Mutations in an antibody Fv designed against a Rieske domain-containing protein

The target was a Rieske domain-containing protein from Actinomycetes.

Target sequence: MSALPGPGIEPVKGRTWHRAGPLDRIPQDEGLVLGTVPRTSVFNCDGEVLCIDDTCTHEDYSLAEGWVEGCVVECTLHLAKFNLKTGAPVSPPATRAVATHPVATVGGDVYVALPVSYLVKSDLMKENSDGLA

Starting Fv, numbered sequentially along each chain: VH: EVQLVESGGGLVQPGGSLRLSCAASGFTIIDVYMHWVRQAPGKGLEWVGLILPKYSVTIYDPKFQDRATISADNSKNTAYLQMNSLRAEDTAVYYCARLDPLSQSYWGQGTLVTVSS VL: DIQMTQSPSSLSASVGDRVTITCRASRDVKKYLNWYQQKPGKAPKVLIYYASSLAEGVPSRFSGSGSGTDYTLTISSLQPEDFATYYCLQNRRGLKTFGQGTKVEIK

Co-folded model of the target and the binder:
């Protein structure tokens, strides 16, 4: 069991908490891709940080690049829309939900609880690859 | 060869309606985002809206939202633009197009609609 | 929505000149930006998609560059057939927006 981010944050069965990075690195109204496999991204929606799997379920495309409005992200290629809080499709062409992941904000840092099967790089908010760390 | 052919243009009175067709060949429209774009004489390109025919999903520029309807007939491989309450400023060449973000675009030749009494 | 500002509105240049046309978006368009050429009385045709990808059959003297909010179309050596109006299109969101156009006139 890894260390918890702070007081009041509980373990999540089958998941490990990871420090993603500073809260102020997350743009308003767009996503930030994290260094994970499967790929995940974080969004700042009206002060709430949300984490989802980054691949559009309609076709393989990054949701972090999508247009964000009202806590809904629109896939650029397919115009599929997903509710960022629940991962649920809003309307066709999206028909399947994207996975969501618990988030905690502690001391200006963002933590995400990812399934133990996910591969996590040492600096989640960087694009550079350092191998497994 | 991908081709898009617009038809249905002509002279329309103010307050009237237009219904334009875009017949596609060289591909099936069902999984393709079909766009309508217009151009008033001597003016720039103006995006009207799009449809994804498989689900009848449409998006419109807000200025046309209340009076434009984009539809498709997959069996005829044809997209349509209906506009109501026409005014003189709706005089334009109307194009249908594929405006894909990561690949080629294709345009029809356009069809002229003139709104005049 | 995303506003697109194109500059200049028009320009005159000689055959052989290097010509640049810019397009500025009100929001980051993530390189989802196309460039179109339109000759009088004709439909537009695509030159560049995804900021820098040259469309099929387009001469290599055309190139696109940019990221974020600032994008450029370059014609490295202007030819007589390049006299036309050029438009950018943001393609990041479903609600599409064209720039207002740049007319290129040959001296």
């Amino acid at each position: 069991m890894s260390a918890l981010p702070g007081p009041g944050i509980e373990p999540v069965k089958g998941r490990t908490w990871h420090r993603a990075g500073p809260l102020d690195r997350i743009p308003q109204d767009e996503g930030l891709v994290l260094g994970t496999v499967p790929r995940t991204s974080v969004f700042n929606c009206d002060g709430e940080v949300l984490c989802i799997d980054d691949t559009c379920t309609h076709e393989d495309y990054s949701l972090a690049e999508g247009w964000v409005e009202g806590c809904v992200v629109e896939c650029t290629l397919h115009l599929a829309k997903f509710n960022l809080k629940t991962g649920a499709p809003v309307s066709p062409p999206a028909t399947r939900a994207v996975a969501t992941h618990p988030v905690a904000t502690v001391g200006g840092d963002v933590y995400v609880a990812l399934p133990v099967s996910y591969l996590v790089k040492s600096d989640l908010m960087k694009e550079n690859s350092d191998g497994l760390a | 060869e991908v081709q898009l052919v617009e038809s249905g243009g002509g002279l329309v009175q103010p307050g009237g309606s237009l219904r334009l067709s875009c017949a596609a060949s060289g591909f099936t429209i069902i999984d393709v985002y079909m766009h309508w774009v217009r151009q008033a004489p001597g003016k720039g390109l103006e995006w009207v809206g799009l449809i994804l025919p498989k689900y009848s999903v449409t998006i419109y520029d807000p200025k046309f939202q209340d009076r434009a309807t984009i539809s498709a007939d997959n069996s005829k491989n044809t997209a349509y633009l209906q506009m109501n309450s026409l005014r003189a400023e709706d005089t334009a060449v109307y194009y249908c197009a594929r405006l894909d973000p990561l690949s080629q675009s294709y345009w029809g030749q356009g069809t002229l609609v003139t709104v005049s009494s | 929505d995303i506003q697109m500002t194109q500059s200049p509105s028009s320009l005159s240049a000689s055959v052989g000149d290097r010509v640049t046309i810019t397009c500025r978006a009100s929001r980051d368009v993530k390189k989802y930006l196309n460039w179109y050429q339109q000759k009088p009385g004709k439909a537009p045709k695509v030159l560049i998609y995804y900021a820098s990808s040259l469309a099929e059959g387009v001469p290599s003297r055309f190139s696109g560059s940019g990221s974020g909010t600032d994008y450029t179309l370059t014609i490295s050596s202007l030819q007589p057939e390049d006299f036309a109006t050029y438009y950018c299109l943001q393609n990041r969101r479903g609600l599409k927006t064209f720039g207002q156009g740049t007319k290129v006139e040959i001296k």

All structures and effects on binding described here came from computation, not from experiment.

Round 1 changed heavy isoleucine 59 to phenylalanine and light arginine 92 to histidine. Predicted binding worsened sharply relative to the starting design, and the variant could not be placed reliably on the target. Light Arg92 had formed a salt bridge with target Glu30 and hydrogen bonds to the backbone of Glu65 and Gly66, while its own backbone bonded to Thr76. Heavy Ile59 had only grazed target Glu74 and Leu79. The shorter, mostly neutral histidine was the likelier cause, although the mutations were not separated.

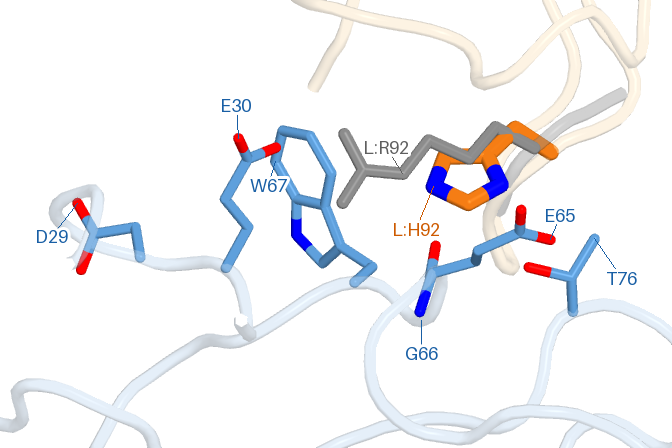
Light arginine 92 to histidine, overlaid on the earlier pose near target Glu30, Glu65 and Gly66, with the old side chain gray, the new one orange and target residues blue. Throughout, dashed lines are the polar contacts of just the one model drawn; only those that persist from model to model count as bonds in the text.

Round 2 changed light arginine 27 to lysine and light arginine 93 to leucine. According to the prediction, this variant bound far worse than the current lead, still the starting design. Both arginines had rested against target Trp67, and Arg93 had also paired with target Glu69. Leucine could not supply that charge, and neither replacement kept the flat guanidinium group that suits an aromatic ring. No dependable structure emerged to show which loss mattered.

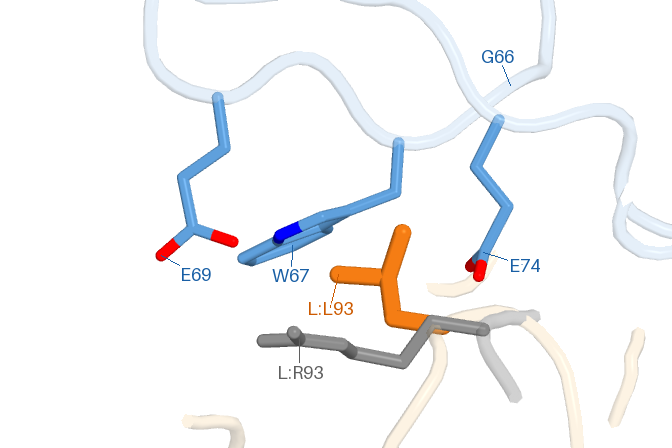
Light arginine 93 to leucine, overlaid on the earlier pose near target Trp67 and Glu69.

Round 3 changed heavy tyrosine 33 to aspartate and light arginine 93 to glycine. Given these mutations, the model expected greatly diminished binding and found no convincing pose. Heavy Tyr33 had lain against target His78 and Leu79 and hydrogen-bonded to the His78 backbone. Aspartate lacked its ring and reach, while glycine removed the light-chain side chain that had met target Trp67 and Glu69. Either could have contributed.

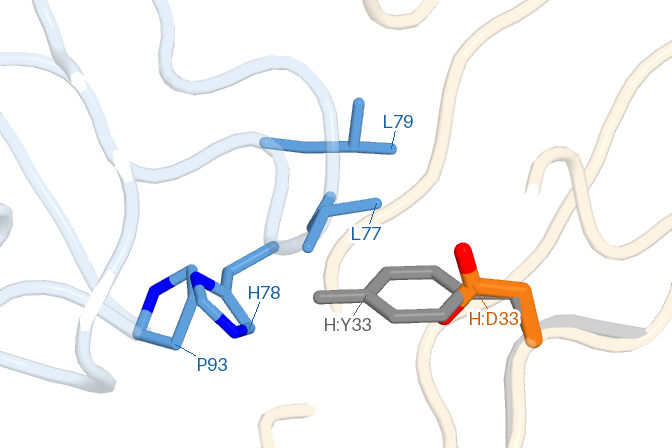
Heavy tyrosine 33 to aspartate, overlaid on the earlier pose near target His78 and Leu79.

Round 4 changed light tyrosine 32 to phenylalanine and light arginine 92 to glycine. The complex was predicted to form far less readily, and its geometry was uncertain. Light Tyr32 had hydrogen-bonded to target Tyr61 and Glu65 and lain against both, as well as Thr76. Phenylalanine kept the ring without the hydroxyl, whereas glycine abolished every side-chain interaction of Arg92. As in round 1, the arginine was the stronger suspect.

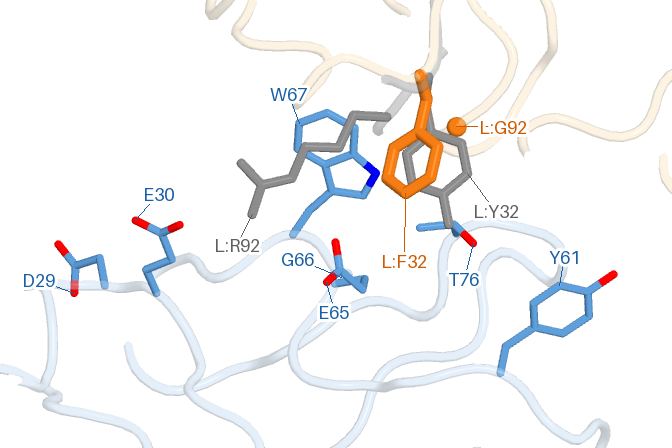
Light tyrosine 32 to phenylalanine and light arginine 92 to glycine, with target Glu30, Tyr61, Glu65 and Gly66.

Round 5 changed light arginine 93 to lysine and light glycine 94 to arginine. Predicted binding worsened. Lys93 still touched target Trp67 but lost the salt bridge to Glu69. Arg94 exchanged the glycine's backbone hydrogen bond to target Glu74 for a salt bridge and reached Leu79, but it also approached the like charge of target Lys81. Elsewhere, light Tyr32 shifted from target Tyr61 to Leu77, and heavy Leu50 left target Leu79. The new ion pair apparently did not repay these disturbances.

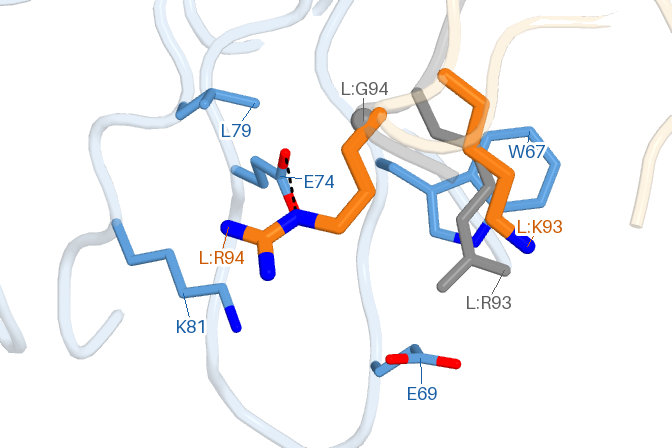
Light glycine 94 to arginine and light arginine 93 to lysine, with target Trp67, Glu69, Glu74 and Lys81.

Round 6 changed heavy leucine 102 to valine. According to the prediction, the variant bound about as well as the current lead, which was retained. Valine touched target Leu77 as leucine had, suggesting that a smaller aliphatic group sufficed for this hydrophobic contact in CDR-H3.

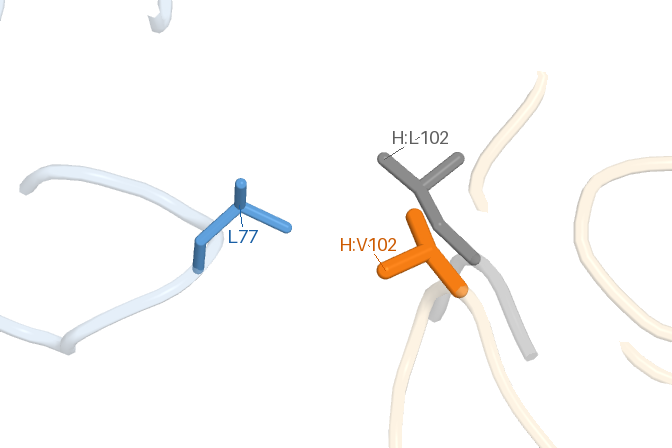
Heavy leucine 102 to valine, beside target Leu77.

Round 7 changed heavy tyrosine 33 to aspartate and light tyrosine 32 to valine. The model expected essentially unaltered binding, and neither mutation was kept. Heavy Asp33 lost target His78 and only brushed Leu79. Light Val32 retained target Thr76 but gave up Tyr61 and Glu65, while heavy Leu102 gained contact with Tyr61. The contacts did not readily explain why such losses cost so little. Tolerance at both tyrosines did, however, point to the lost arginines as the main liabilities in rounds 3 and 4.

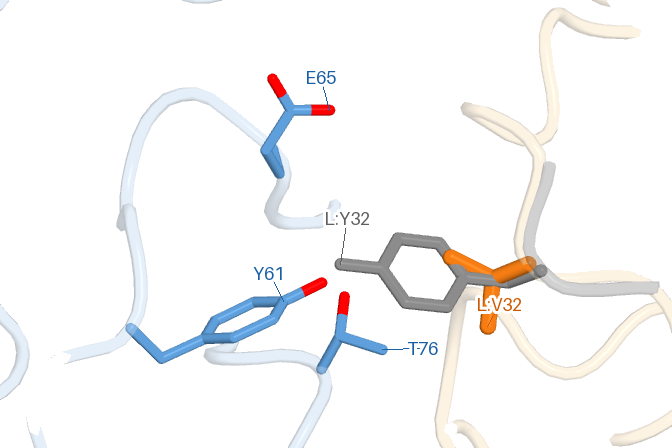
Light tyrosine 32 to valine, with target Tyr61, Glu65 and Thr76.

Round 8 changed light arginine 93 to methionine. The complex was predicted to form far less readily, with no trustworthy arrangement of the partners. Methionine is long and could in principle cover target Trp67, but it has no charge to offer Glu69. This single mutation isolated the importance of Arg93 and implied that hydrophobic bulk could not replace it.

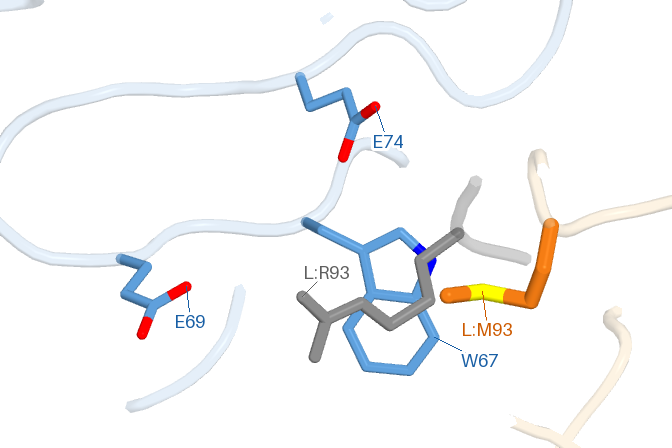
Light arginine 93 to methionine, with target Trp67, Glu69 and Glu74.

Round 9 changed light aspartate 28 to glutamate and light lysine 30 to tyrosine. Predicted binding fell steeply, and the pose was unresolved. Light Asp28 had sat near the like charge of target Glu30, with which light Lys30 had formed a salt bridge. The pair of mutations kept the negative charge and removed the positive one, plausibly leaving CDR-L1 poorly matched to this acidic surface.

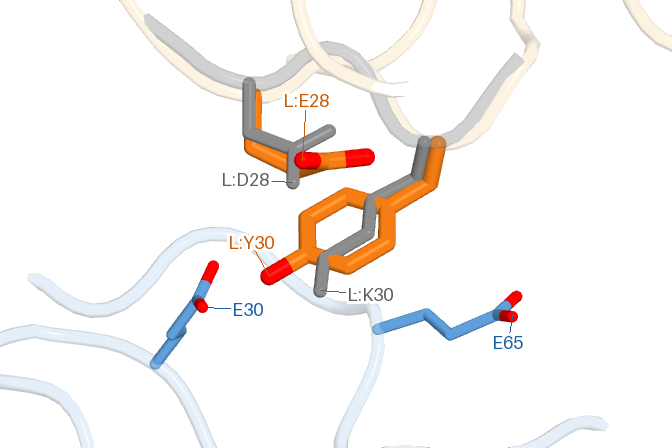
Light lysine 30 to tyrosine and light aspartate 28 to glutamate, overlaid on the earlier pose near target Glu30 and Glu65.

Round 10 changed heavy tyrosine 55 to tryptophan and light aspartate 28 to histidine. According to the prediction, this variant bound better, and it became the current lead. Heavy Tyr55 had covered target Pro92 and Pro93, whereas the larger tryptophan met Pro93 and His58. Light His28 only skimmed target Glu30, without the former clash of charges, and light Arg27 gained a salt bridge to Glu30 and a hydrogen bond to the target Asp29 backbone. Broader aromatic contact and relief of repulsion were both plausible contributors.

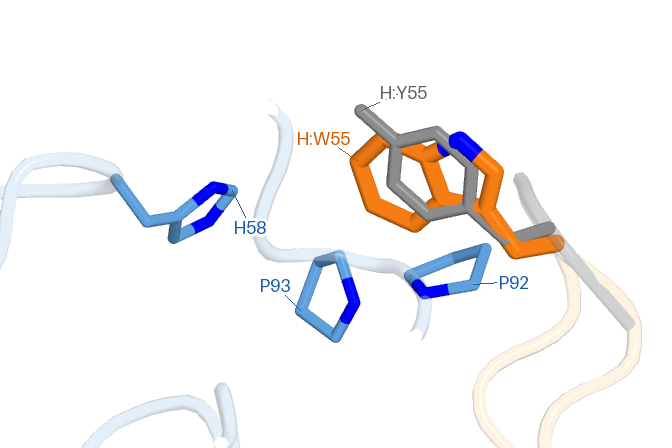
Heavy tyrosine 55 to tryptophan, with target His58, Pro92 and Pro93.

Round 11 changed light lysine 96 to arginine. The model expected about the same binding as for the current lead, so the mutation was set aside. The lysine had made no consistent target contact, and arginine only grazed target Leu79. A new hydrogen bond from light Arg27 to the target Val68 backbone brought no evident benefit.

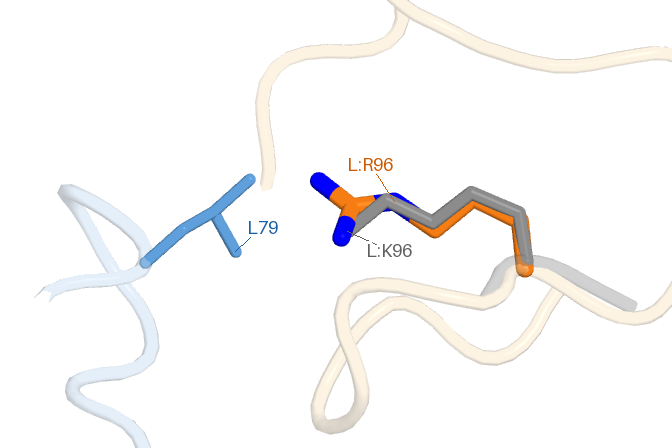
Light lysine 96 to arginine, near target Leu79.

Round 12 changed heavy leucine 52 to valine and light arginine 93 to lysine. The complex was predicted to form less readily. Heavy Leu52 had no persistent contact in the current lead, and valine scarcely reached target Leu79. Light Lys93 kept both target Trp67 and the Glu69 salt bridge this time. However, light Arg27 traded its pairing with target Glu30 for a bond to the Val68 backbone, and light Arg92 lost its backbone bond to target Thr76. Together with round 5, this suggested that lysine was an imperfect substitute, though it was never tested alone.

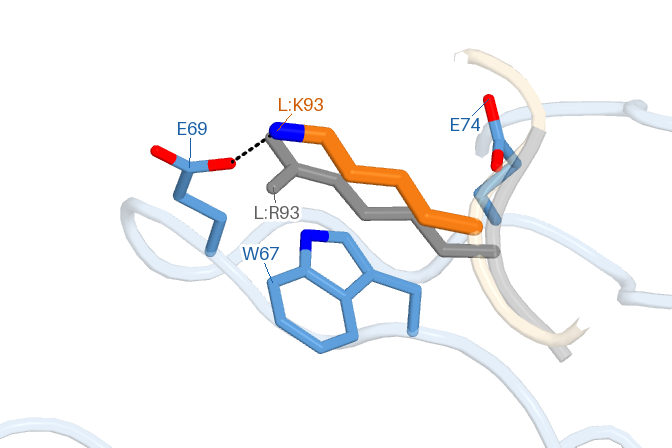
Light arginine 93 to lysine, with target Trp67, Glu69 and Glu74.

Round 13 changed heavy isoleucine 59 to proline and light arginine 92 to tyrosine. Predicted binding worsened greatly, and no credible pose remained. Heavy Ile59 had contacted target Leu79 in the current lead, and proline may have distorted the local backbone. Tyrosine could not reproduce the salt bridge from light Arg92 to target Glu30, consistent with the earlier replacements of that arginine.

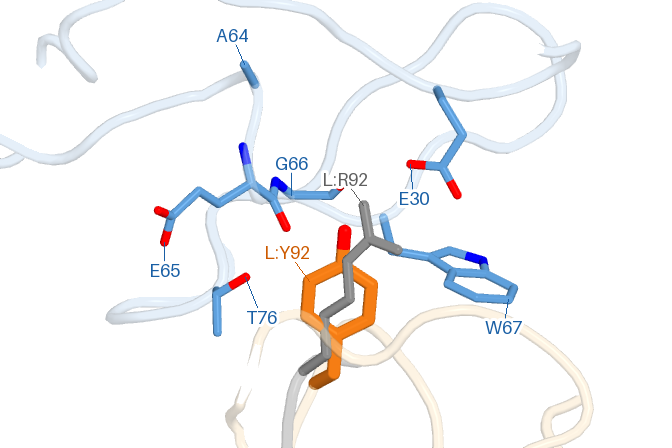
Light arginine 92 to tyrosine, overlaid on the earlier pose near target Glu30, Glu65 and Gly66.

Round 14 changed heavy tyrosine 33 to tryptophan. According to the prediction, the variant bound far worse than the current lead and could not be positioned with confidence. Because the small aspartate had been tolerated in round 7, losing the tyrosine's hydrogen bond seemed an insufficient explanation. More probably, the indole was too bulky for the space beside target His78 and Leu79.

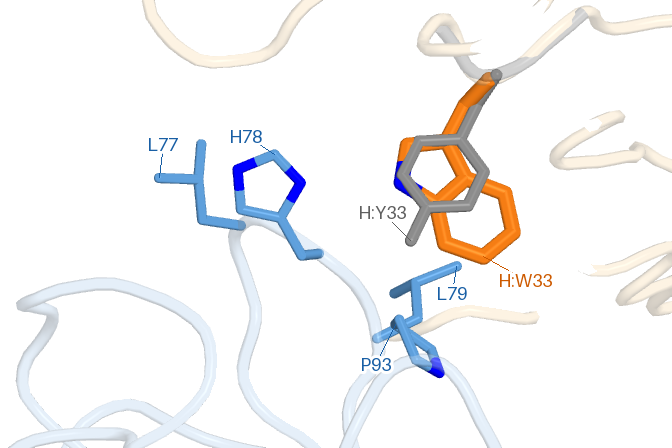
Heavy tyrosine 33 to tryptophan, overlaid on the earlier pose near target His78 and Leu79.

Round 15 changed heavy tyrosine 33 to leucine. The model expected improved binding, and the variant became the current lead. Leucine kept target Leu79 but released His78, which instead formed a hydrogen bond with the backbone of heavy Asp31. Light His28 gained contact with target Leu132. Light Arg27 and Arg92 shifted as in round 12, so those shifts alone were evidently not decisive. A compact hydrophobic residue appeared to suit this site, perhaps by letting CDR-H1 settle closer.

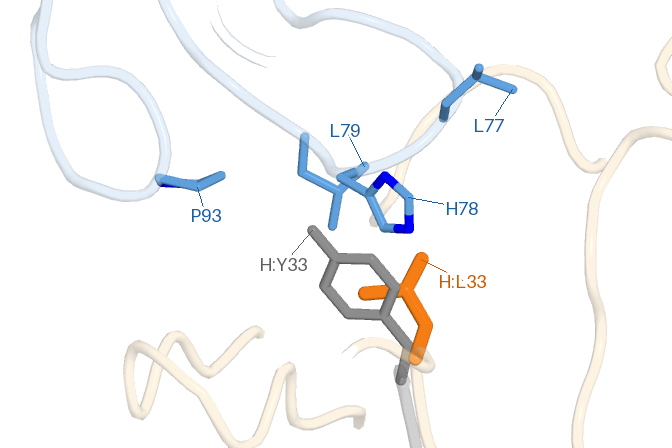
Heavy tyrosine 33 to leucine, with target Leu77, His78 and Leu79.

Round 16 changed heavy glutamine 104 to proline and light lysine 96 to arginine. The complex was predicted to form more readily, and both mutations were kept. Neither position touched the target consistently before or after, so direct contacts did not explain the gain. Proline may have stiffened CDR-H3, but although Arg96 alone had been neutral in an earlier lead, a joint effect could not be excluded.

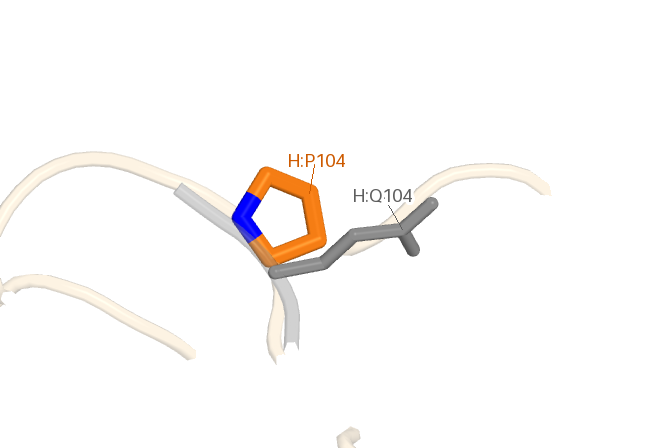
Heavy glutamine 104 to proline, with no target residue near enough to be drawn.

The round 16 design was the best overall, with a confidently modelled interface and far better predicted binding than the start. It carried heavy Leu33, Trp55 and Pro104 and light His28 and Arg96.

Final sequence: VH: EVQLVESGGGLVQPGGSLRLSCAASGFTIIDVLMHWVRQAPGKGLEWVGLILPKWSVTIYDPKFQDRATISADNSKNTAYLQMNSLRAEDTAVYYCARLDPLSPSYWGQGTLVTVSS VL: DIQMTQSPSSLSASVGDRVTITCRASRHVKKYLNWYQQKPGKAPKVLIYYASSLAEGVPSRFSGSGSGTDYTLTISSLQPEDFATYYCLQNRRGLRTFGQGTKVEIK

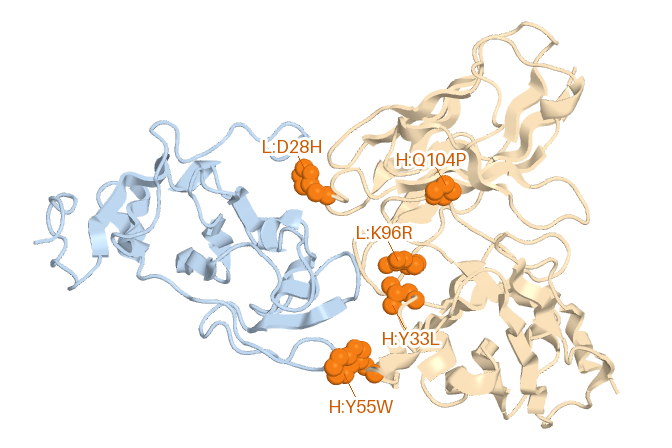
The whole final complex, with the target pale blue, the Fv pale orange and side chains that differ from the start as orange spheres.

The predictions favored a light chain that met the target's acidic surface with arginines: Arg93 against Trp67 and Glu69, and Arg92 against Glu30 and the Glu65 and Gly66 backbone. Every variant lacking either fared worse, although only position 93 was tested alone. Light Arg27 at target Trp67 and light Gly94 at target Glu74 supported this patch, and the preferred CDR-L1 kept Lys30 and had no acid at position 28. Light Tyr32 hydrogen-bonded to target Tyr61 and Glu65 but appeared replaceable.

On the heavy chain, the predictions favored hydrophobic side chains of suitable size: leucine at 33 beside target Leu79, an aromatic at 55 over target Pro92 and Pro93, and leucine or valine at 102, with aliphatic residues at 50, 52 and 57 completing the surface. They argued against tryptophan at heavy 33, against replacing the CDR-L3 arginines, and against removing positive charge opposite target Glu30.